User: A histidine on a helix, flanked by charged and hydrophobic side chains, marks this site on an XRE family transcriptional regulator from the Burkholderia cepacia complex. The binder is an antibody Fv.

Target: MSQRVSSWLEFVIEQLHKNKGKWRRIAHDAGVPYDTLTKIALSRVTDPRVSNVQALHDYFVRAEASCPSVRREEPIPVTTAA

Starting Fv: VH: EVQLQESGPSLVKPSQTLSLTCSVTGDSVTNRLWSWIRKFPGNKLEYMGYILYSGTTFYHPSLKSRISITRDTSKNQYYLQLNSVTTEDTATYYCASLSGDVWGAGTTVTVSS VL: DIVLTQSPATLSVTPGDSVSLSCRASQSVDNILHWYQQKSHESPRLLIKYASTLESGIPSRFSGSGSGTDFTLSINSVETEDFGMYFCQQQASTSYTFGGGTKLEIK

Backbone model:
Amino acid sequence: MSQRVSSWLEFVIEQLHKNKGKWRRIAHDAGVPYDTLTKIALSRVTDPRVSNVQALHDYFVRAEASCPSVRREEPIPVTTAA
Amino acid sequence: EVQLQESGPSLVKPSQTLSLTCSVTGDSVTNRLWSWIRKFPGNKLEYMGYILYSGTTFYHPSLKSRISITRDTSKNQYYLQLNSVTTEDTATYYCASLSGDVWGAGTTVTVSS
Amino acid sequence: DIVLTQSPATLSVTPGDSVSLSCRASQSVDNILHWYQQKSHESPRLLIKYASTLESGIPSRFSGSGSGTDFTLSINSVETEDFGMYFCQQQASTSYTFGGGTKLEIK
């Protein structure tokens, strides 16, 4: 059993629950197996692979960055859509 | 080993607010996603809602105007508040992990004049 | 809400019988369908997660199958300790729901 939950995992789980109904599309676009995504979202994986958490994290950060009206505290990617 | 224990009143009058506490031992309340579930007379279960790591909550649509789930990390507890109760809110109330692998023993609440 | 319809409502059997319990969803829940057992005066107990994955510590006589809208919980050679209520639950939609339950009782 994990002794702590990383800030990236917490963020990913937060975003997944805010985007229920879209999980198959998110899994496809992030390059994460759907079954892995659902287990991460429902807290049924005690130690998820860093690569899967990273891919989901990057997907949500990139999706947020492509929305110009969203205020950000992190740098905008170099290839930012305008 | 994670353990959950519900506490609160066993009798609440109609129109009052039902307040329940779930005490978490064996893990931090911040390390899991937590839920409230109730069982009505007649063995019908209702998933009332749950709370995320950030404190963001999700509620059953039929309850969204009356329900609040909150957390106190310093006490290692999370809470259910159900406003404006009626006799139809009489049930056994359970706290549980979102994943369903850990449940409290349940507390029976009767709403009666 | 996604409605989960369980059948039969009551299933009367003799220990040693093999049984199947049905859960049908009003729309697809993919494989995000779980099965719980609840005996008298106890909390629900997770048996099967993601339609077919046996929870740790659950006897192998329990198994689950299905995806989409039609799901089955099977009990091979029912034991006396298995009598009680069985519920399916989905976590695929924006609000989670339970089925109405199947009561497994001694004949």
């Amino acid at each position: 059993m994990s002794q702590r939950v990383s800030s990236w995992l917490e963020f990913v789980i937060e975003q997944l629950h805010k985007n229920k109904g879209k999980w198959r599309r998110i899994a496809h676009d992030a390059g994460v197996p759907y079954d892995t995504l659902t287990k991460i979202a429902l807290s049924r994986v005690t130690d998820p692979r860093v690569s899967n958490v990273q891919a989901l994290h990057d997907y949500f950060v990139r999706a947020e960055a492509s929305c110009p009206s969203v205020r950000r505290e992190e740098p905008i990617p170099v290839t930012t859509a305008a | 080993e994670v353990q959950l224990q519900e506490s609160g009143p066993s009798l609440v009058k109609p129109s009052q607010t039902l307040s329940l506490t779930c005490s978490v031992t064996g893990d931090s309340v911040t390390n899991r996603l937590w839920s409230w579930i109730r069982k009505f007379p007649g063995n019908k279960l209702e998933y009332m809602g749950y709370i995320l790591y950030s404190g963001t909550t999700f509620y059953h649509p039929s309850l969204k105007s009356r329900i609040s789930i909150t957390r106190d990390t310093s006490k290692n507890q999370y809470y259910l508040q159900l406003n404006s109760v009626t006799t139809e809110d009489t049930a056994t109330y359970y706290c549980a992990s979102l994943s369903g692998d850990v449940w409290g023993a349940g507390t029976t609440v009767t709403v009666s004049s | 809400d996604i409605v989960l319809t369980q059948s039969p409502a009551t299933l009367s059997v003799t220990p040693g019988d093999s049984v199947s319990l049905s859960c049908r969803a009003s729309q697809s829940v993919d494989n995000i369908l779980h099965w719980y057992q609840q005996k008298s005066h106890e909390s629900p107990r997770l048996l099967i997660k993601y339609a077919s994955t046996l929870e740790s510590g659950i006897p192998s006589r329990f198994s689950g199958s299905g995806s989409g809208t039609d799901f089955t919980l099977s009990i091979n050679s029912v034991e006396t300790e298995d009598f009680g209520m069985y519920f399916c639950q989905q976590q695929a939609s924006t609000s989670y729901t339970f089925g109405g339950g199947t009561k497994l009782e001694i004949k």

How should I read the results?

Expert: Every structure and outcome comes from a prediction of the complex, with no laboratory measurement behind it. Each variant is compared with the parent, the best design so far. Numbering is sequential along each chain, and residues not marked heavy or light belong to the target.

User: What does light Ala92Tyr do, in CDR-L3?

Expert: It is predicted to strengthen binding, and the variant becomes the parent. Alanine has no steady contact, while tyrosine brushes Lys20, Gly21 and Tyr34. Light Tyr50 also gains a hydrogen bond to Ser43, so the benefit may be indirect.

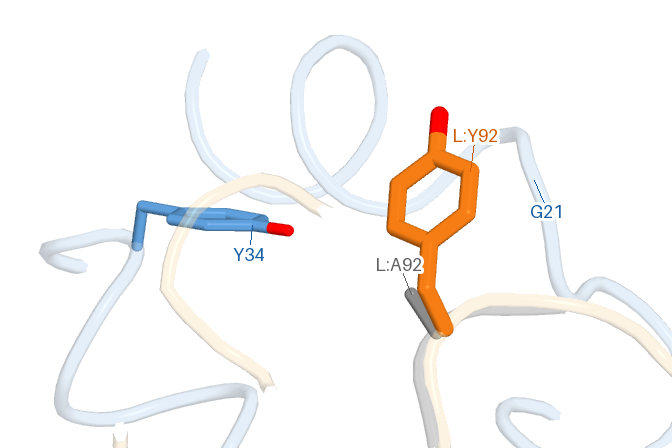
Light Ala92Tyr near target Gly21 and Tyr34, with the old side chain gray, the new one orange and target residues blue. Dashes in these pictures mark polar contacts in a single prediction; the text follows the consensus of the predictions, so the two can differ.

User: And heavy Leu98Ile, in CDR-H3?

Expert: This variant underperforms in silico, so leucine stays. Both isomers pack against Leu42, and the contacts leave the loss unexplained.

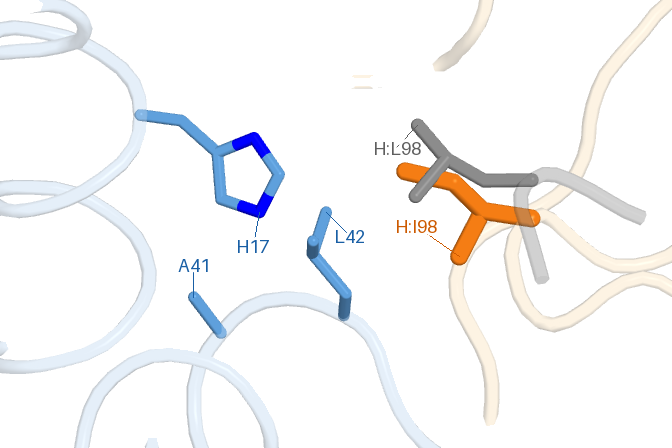
Heavy Leu98Ile with target His17, Ala41 and Leu42.

User: What about the same swap in CDR-H2, heavy Leu52Ile?

Expert: It is expected to be a much weaker binder. Leucine rests on Glu14 and His17; isoleucine keeps both and adds Ile13. Despite the added contact, branching next to the backbone may fit poorly against this helix.

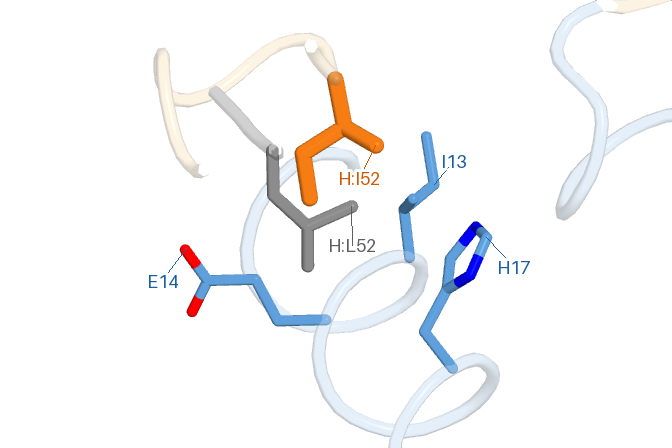
Heavy Leu52Ile with target Ile13, Glu14 and His17.

User: How does nearby heavy Tyr50Val fare?

Expert: It is far less likely to bind, by the model. Tyrosine packs on His17 and hydrogen-bonds to it, whereas the valine variant cannot be placed reliably. Losing both the ring and its hydroxyl probably removes an anchor.

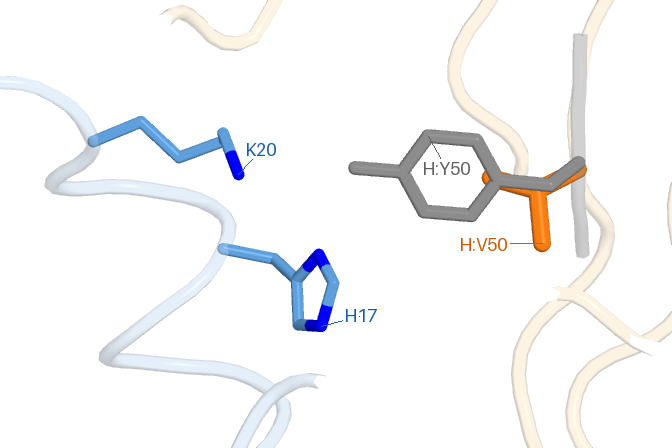
Heavy Tyr50Val overlaid on the parent's pose, with target His17 and Lys20.

User: What happens with heavy Leu33Phe, in CDR-H1?

Expert: The swap is computed to be unfavorable. Leucine only grazes Ile13, His17 and Ala41, while phenylalanine packs on Ile13. Heavy Leu52 also gains Ile13, and light Tyr92 makes a backbone hydrogen bond with Gly21. These gains don't explain the decline; perhaps the rigid ring is awkward here.

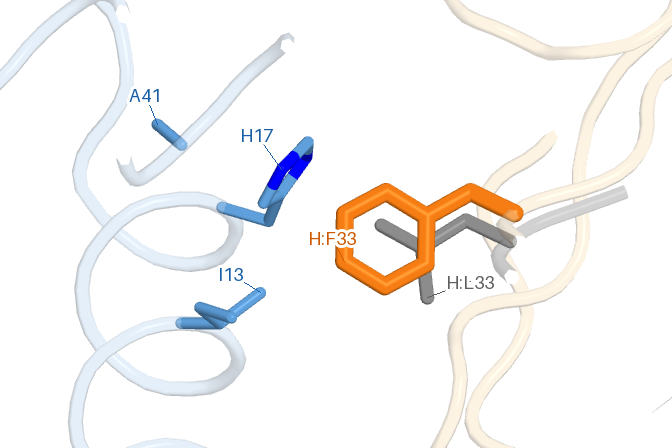
Heavy Leu33Phe with target Ile13, His17 and Ala41.

User: And heavy Leu33Tyr?

Expert: It is predicted to weaken binding sharply, and no dependable pose emerges. Tyrosine may share phenylalanine's shape problem while also pushing a hydroxyl toward the nonpolar Ile13 and Ala41.

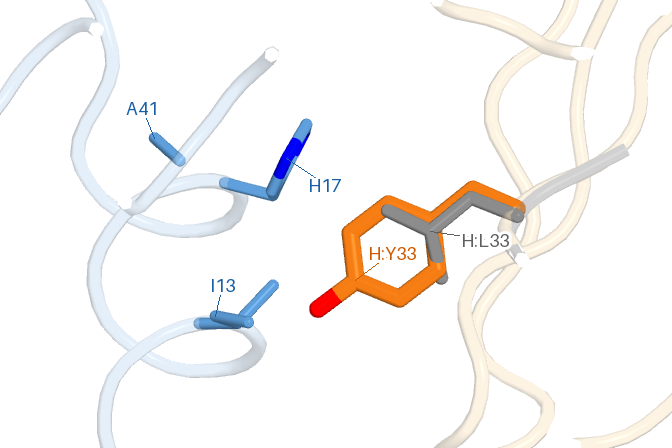
Heavy Leu33Tyr overlaid on the parent's pose, with target Ile13, His17 and Ala41.

User: What about heavy Leu33Met?

Expert: It outperforms in silico and joins light Tyr92 in the new parent. Methionine turns leucine's glancing touch into packing on Ile13, although heavy Leu98 loses its packing on Leu42. Since phenylalanine also reaches Ile13, methionine's advantage plausibly lies in its slim, flexible chain.

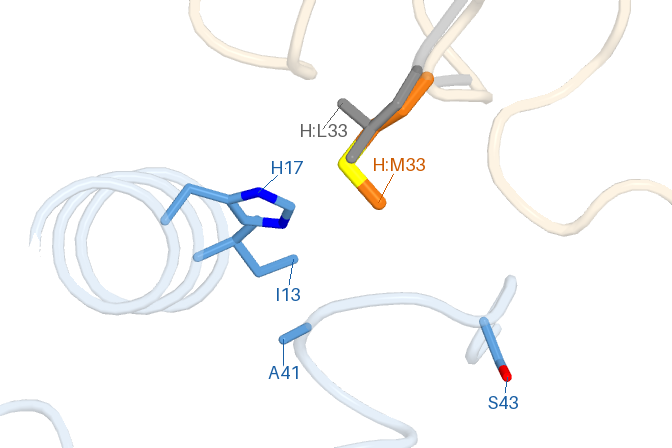
Heavy Leu33Met with target Ile13, His17, Ala41 and Ser43.

User: How does light Asn31Asp do, in CDR-L1?

Expert: It is computed to be about neutral, so asparagine stays. A hydrogen bond to Asp35 gives way to two negative charges close together. That would normally cost something, which suggests this contact carries little weight.

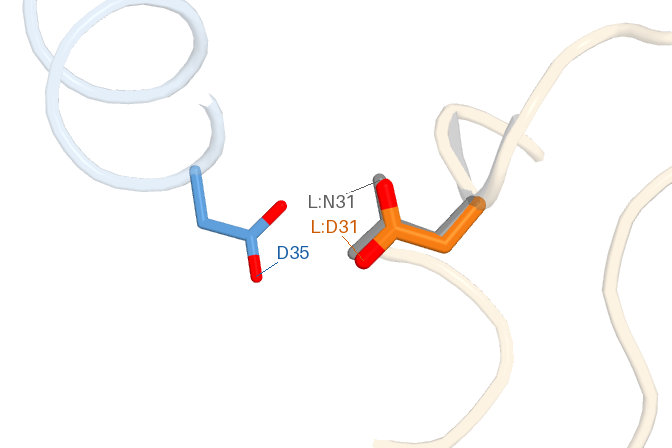
Light Asn31Asp beside target Asp35.

User: What does light Tyr92Arg do?

Expert: The variant is expected to be a far weaker binder, and its placement is uncertain. Tyrosine lightly touches Lys20, Gly21 and Tyr34. Arginine would bring a positive charge toward Lys20 and neighboring Lys22, so repulsion is a plausible cause.

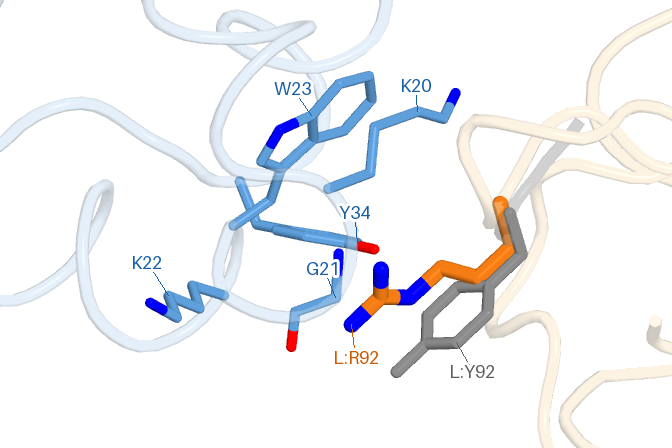
Light Tyr92Arg overlaid on the parent's pose, with target Lys20, Gly21, Lys22, Trp23 and Tyr34.

User: And next door, light Gln91Met?

Expert: It underperforms heavily in silico, with no trustworthy pose. Glutamine packs on Leu42 while its backbone hydrogen-bonds to Lys20. Methionine could in principle do both, so the missing side-chain amide may matter in a way these contacts don't show.

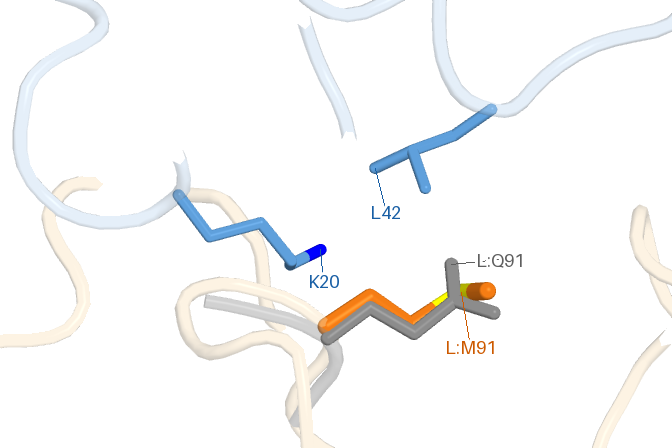
Light Gln91Met overlaid on the parent's pose, with target Lys20 and Leu42.

User: How about heavy Leu98Trp?

Expert: Binding is predicted to weaken greatly. In this parent, leucine just skims His17, Ala41 and Leu42; with tryptophan, the model finds no convincing arrangement. Those loose contacts probably don't leave room for a double ring.

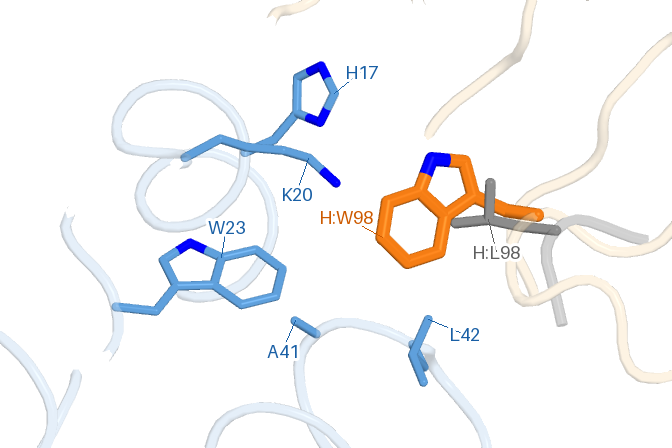
Heavy Leu98Trp with target His17, Lys20, Trp23, Ala41 and Leu42.

User: What comes of light Tyr96Gln, in CDR-L3?

Expert: It is about as likely to bind as the parent, by the model, and is not kept. Tyrosine packs on Lys20 and hydrogen-bonds to it, while glutamine hardly reaches it. New hydrogen bonds may compensate, from light Tyr92 to the Gly21 backbone and from the light Ser93 backbone to Lys20.

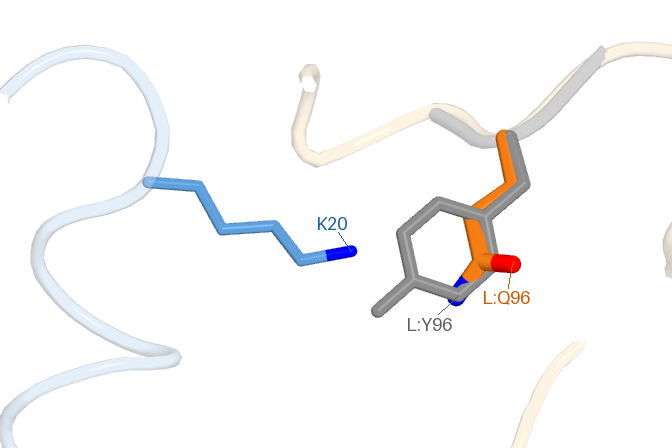
Light Tyr96Gln beside target Lys20.

User: And light Tyr92Phe?

Expert: Predicted binding is essentially unchanged, so tyrosine remains. Phenylalanine still brushes Lys20 and Tyr34, though not Gly21, and light Thr94 gains packing on Lys20. The hydroxyl appears dispensable.

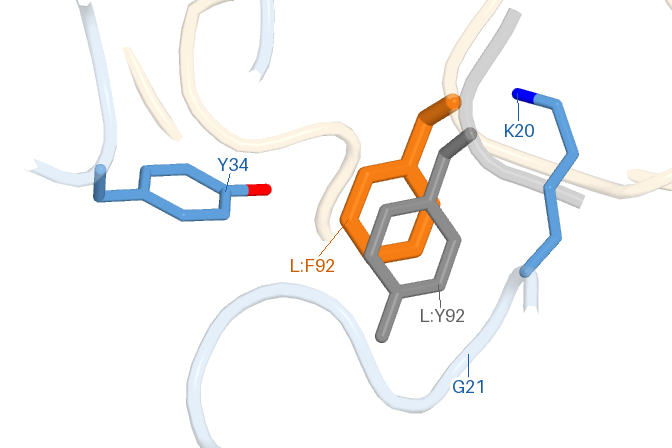
Light Tyr92Phe with target Lys20, Gly21 and Tyr34.

User: What does light Gln91Leu do?

Expert: It is computed to be strongly unfavorable, and the complex has no reliable pose. Leucine might seem a natural partner for Leu42, but like methionine it cannot replace glutamine. Both results suggest the position needs glutamine's polar end or its particular shape.

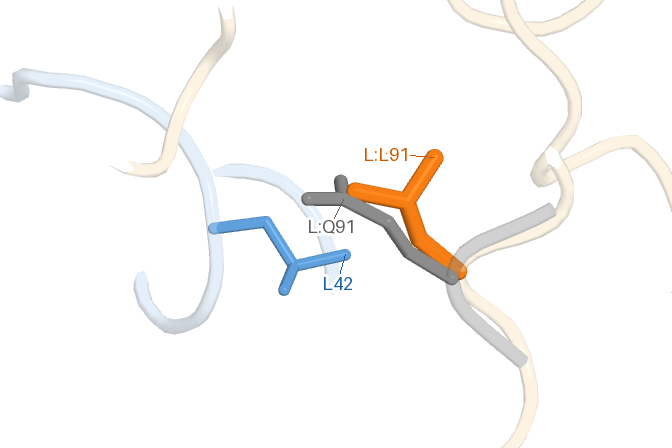
Light Gln91Leu overlaid on the parent's pose, with target Leu42.

User: How does heavy Thr56Tyr fare, in CDR-H2?

Expert: The variant is much less likely to bind, by the model, and cannot be positioned with confidence. Threonine packs against Glu14 and hydrogen-bonds to it. Tyrosine holds its hydroxyl much farther out, probably overshooting the glutamate and crowding the helix.

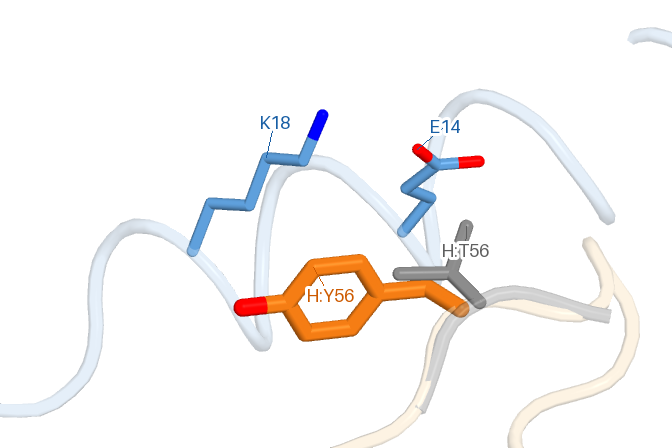
Heavy Thr56Tyr overlaid on the parent's pose, with target Glu14 and Lys18.

User: What about heavy Ser54Arg, in the same loop?

Expert: It performs on a par with the parent in silico, so serine stays. Serine's hydrogen bond to Glu14 becomes a salt bridge, with added packing on Glu10. The cost of desolvating and ordering a long charged side chain may cancel those gains.

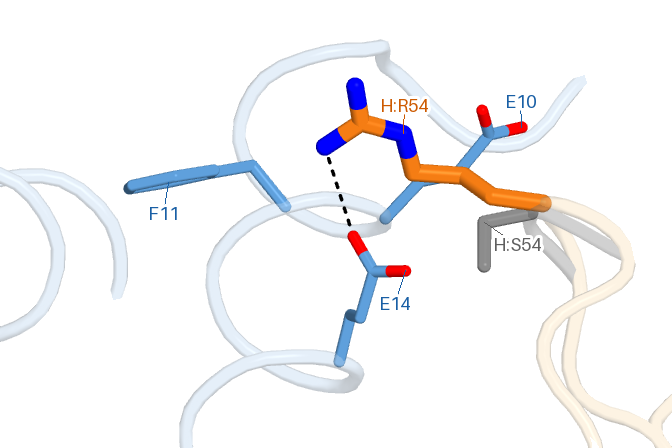
Heavy Ser54Arg with target Glu10, Phe11 and Glu14.

User: And light Tyr92Gly?

Expert: It is expected to be a comparable binder and is not adopted. Glycine loses tyrosine's faint contacts, and the hydrogen bonds to Lys20 shift from light Gln91 and light Tyr96 to heavy Tyr50 and the light Thr94 backbone. Light Ile32 also gains packing on Leu42. The ring is apparently not essential, and the contacts don't settle why glycine matches tyrosine when alanine falls short.

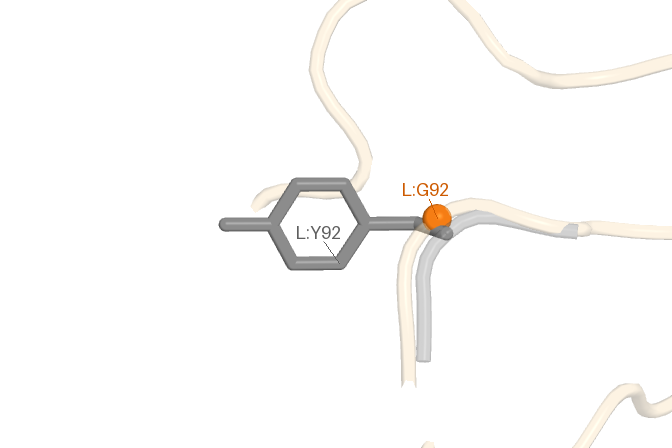
Light Tyr92Gly, with no target residue close enough to be drawn.

User: Which design is best overall?

Expert: The one carrying light Ala92Tyr + heavy Leu33Met. It is expected to be a much stronger binder than the start, and its interface is modelled with confidence.

Final Fv: VH: EVQLQESGPSLVKPSQTLSLTCSVTGDSVTNRMWSWIRKFPGNKLEYMGYILYSGTTFYHPSLKSRISITRDTSKNQYYLQLNSVTTEDTATYYCASLSGDVWGAGTTVTVSS VL: DIVLTQSPATLSVTPGDSVSLSCRASQSVDNILHWYQQKSHESPRLLIKYASTLESGIPSRFSGSGSGTDFTLSINSVETEDFGMYFCQQQYSTSYTFGGGTKLEIK

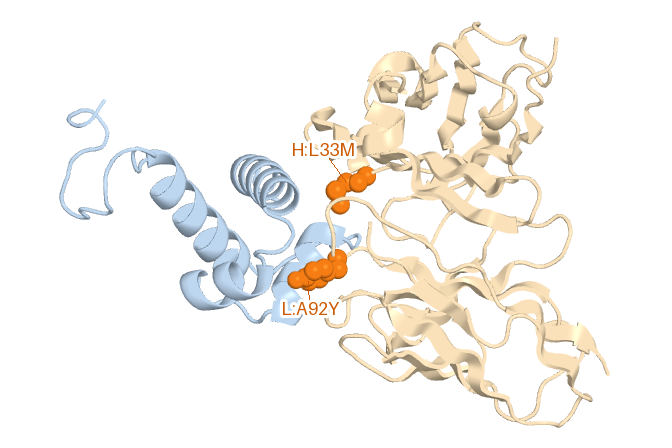
The final complex, with the target pale blue, the binder pale orange and side chains that differ from the start as orange spheres.

User: So what does this target want from a binder?

Expert: The predictions favor a close fit along the helix bearing Ile13, Glu14 and His17. That means tyrosine at heavy 50 to pack and hydrogen-bond with His17, leucine at heavy 52, flexible methionine at heavy 33 against Ile13, and compact threonine at heavy 56 against Glu14. Near Leu42, they favor glutamine at light 91 and leucine at heavy 98.

Other modelled contacts go untested: heavy Tyr53 on Glu10 and Ile13, heavy Phe58 on His17 and Lys18, light Ile32 on Trp23 and Thr38, and light Asp30 in a salt bridge with Arg24. Light 92 does well with tyrosine, phenylalanine or glycine, while heavy 54, light 31 and light 96 each tolerate the one swap tried.

The predictions argue against aromatic rings at heavy 33, 56 and 98, isoleucine at heavy 52 and 98, valine at heavy 50, hydrophobic replacements at light 91, and arginine at light 92, near the target's lysines.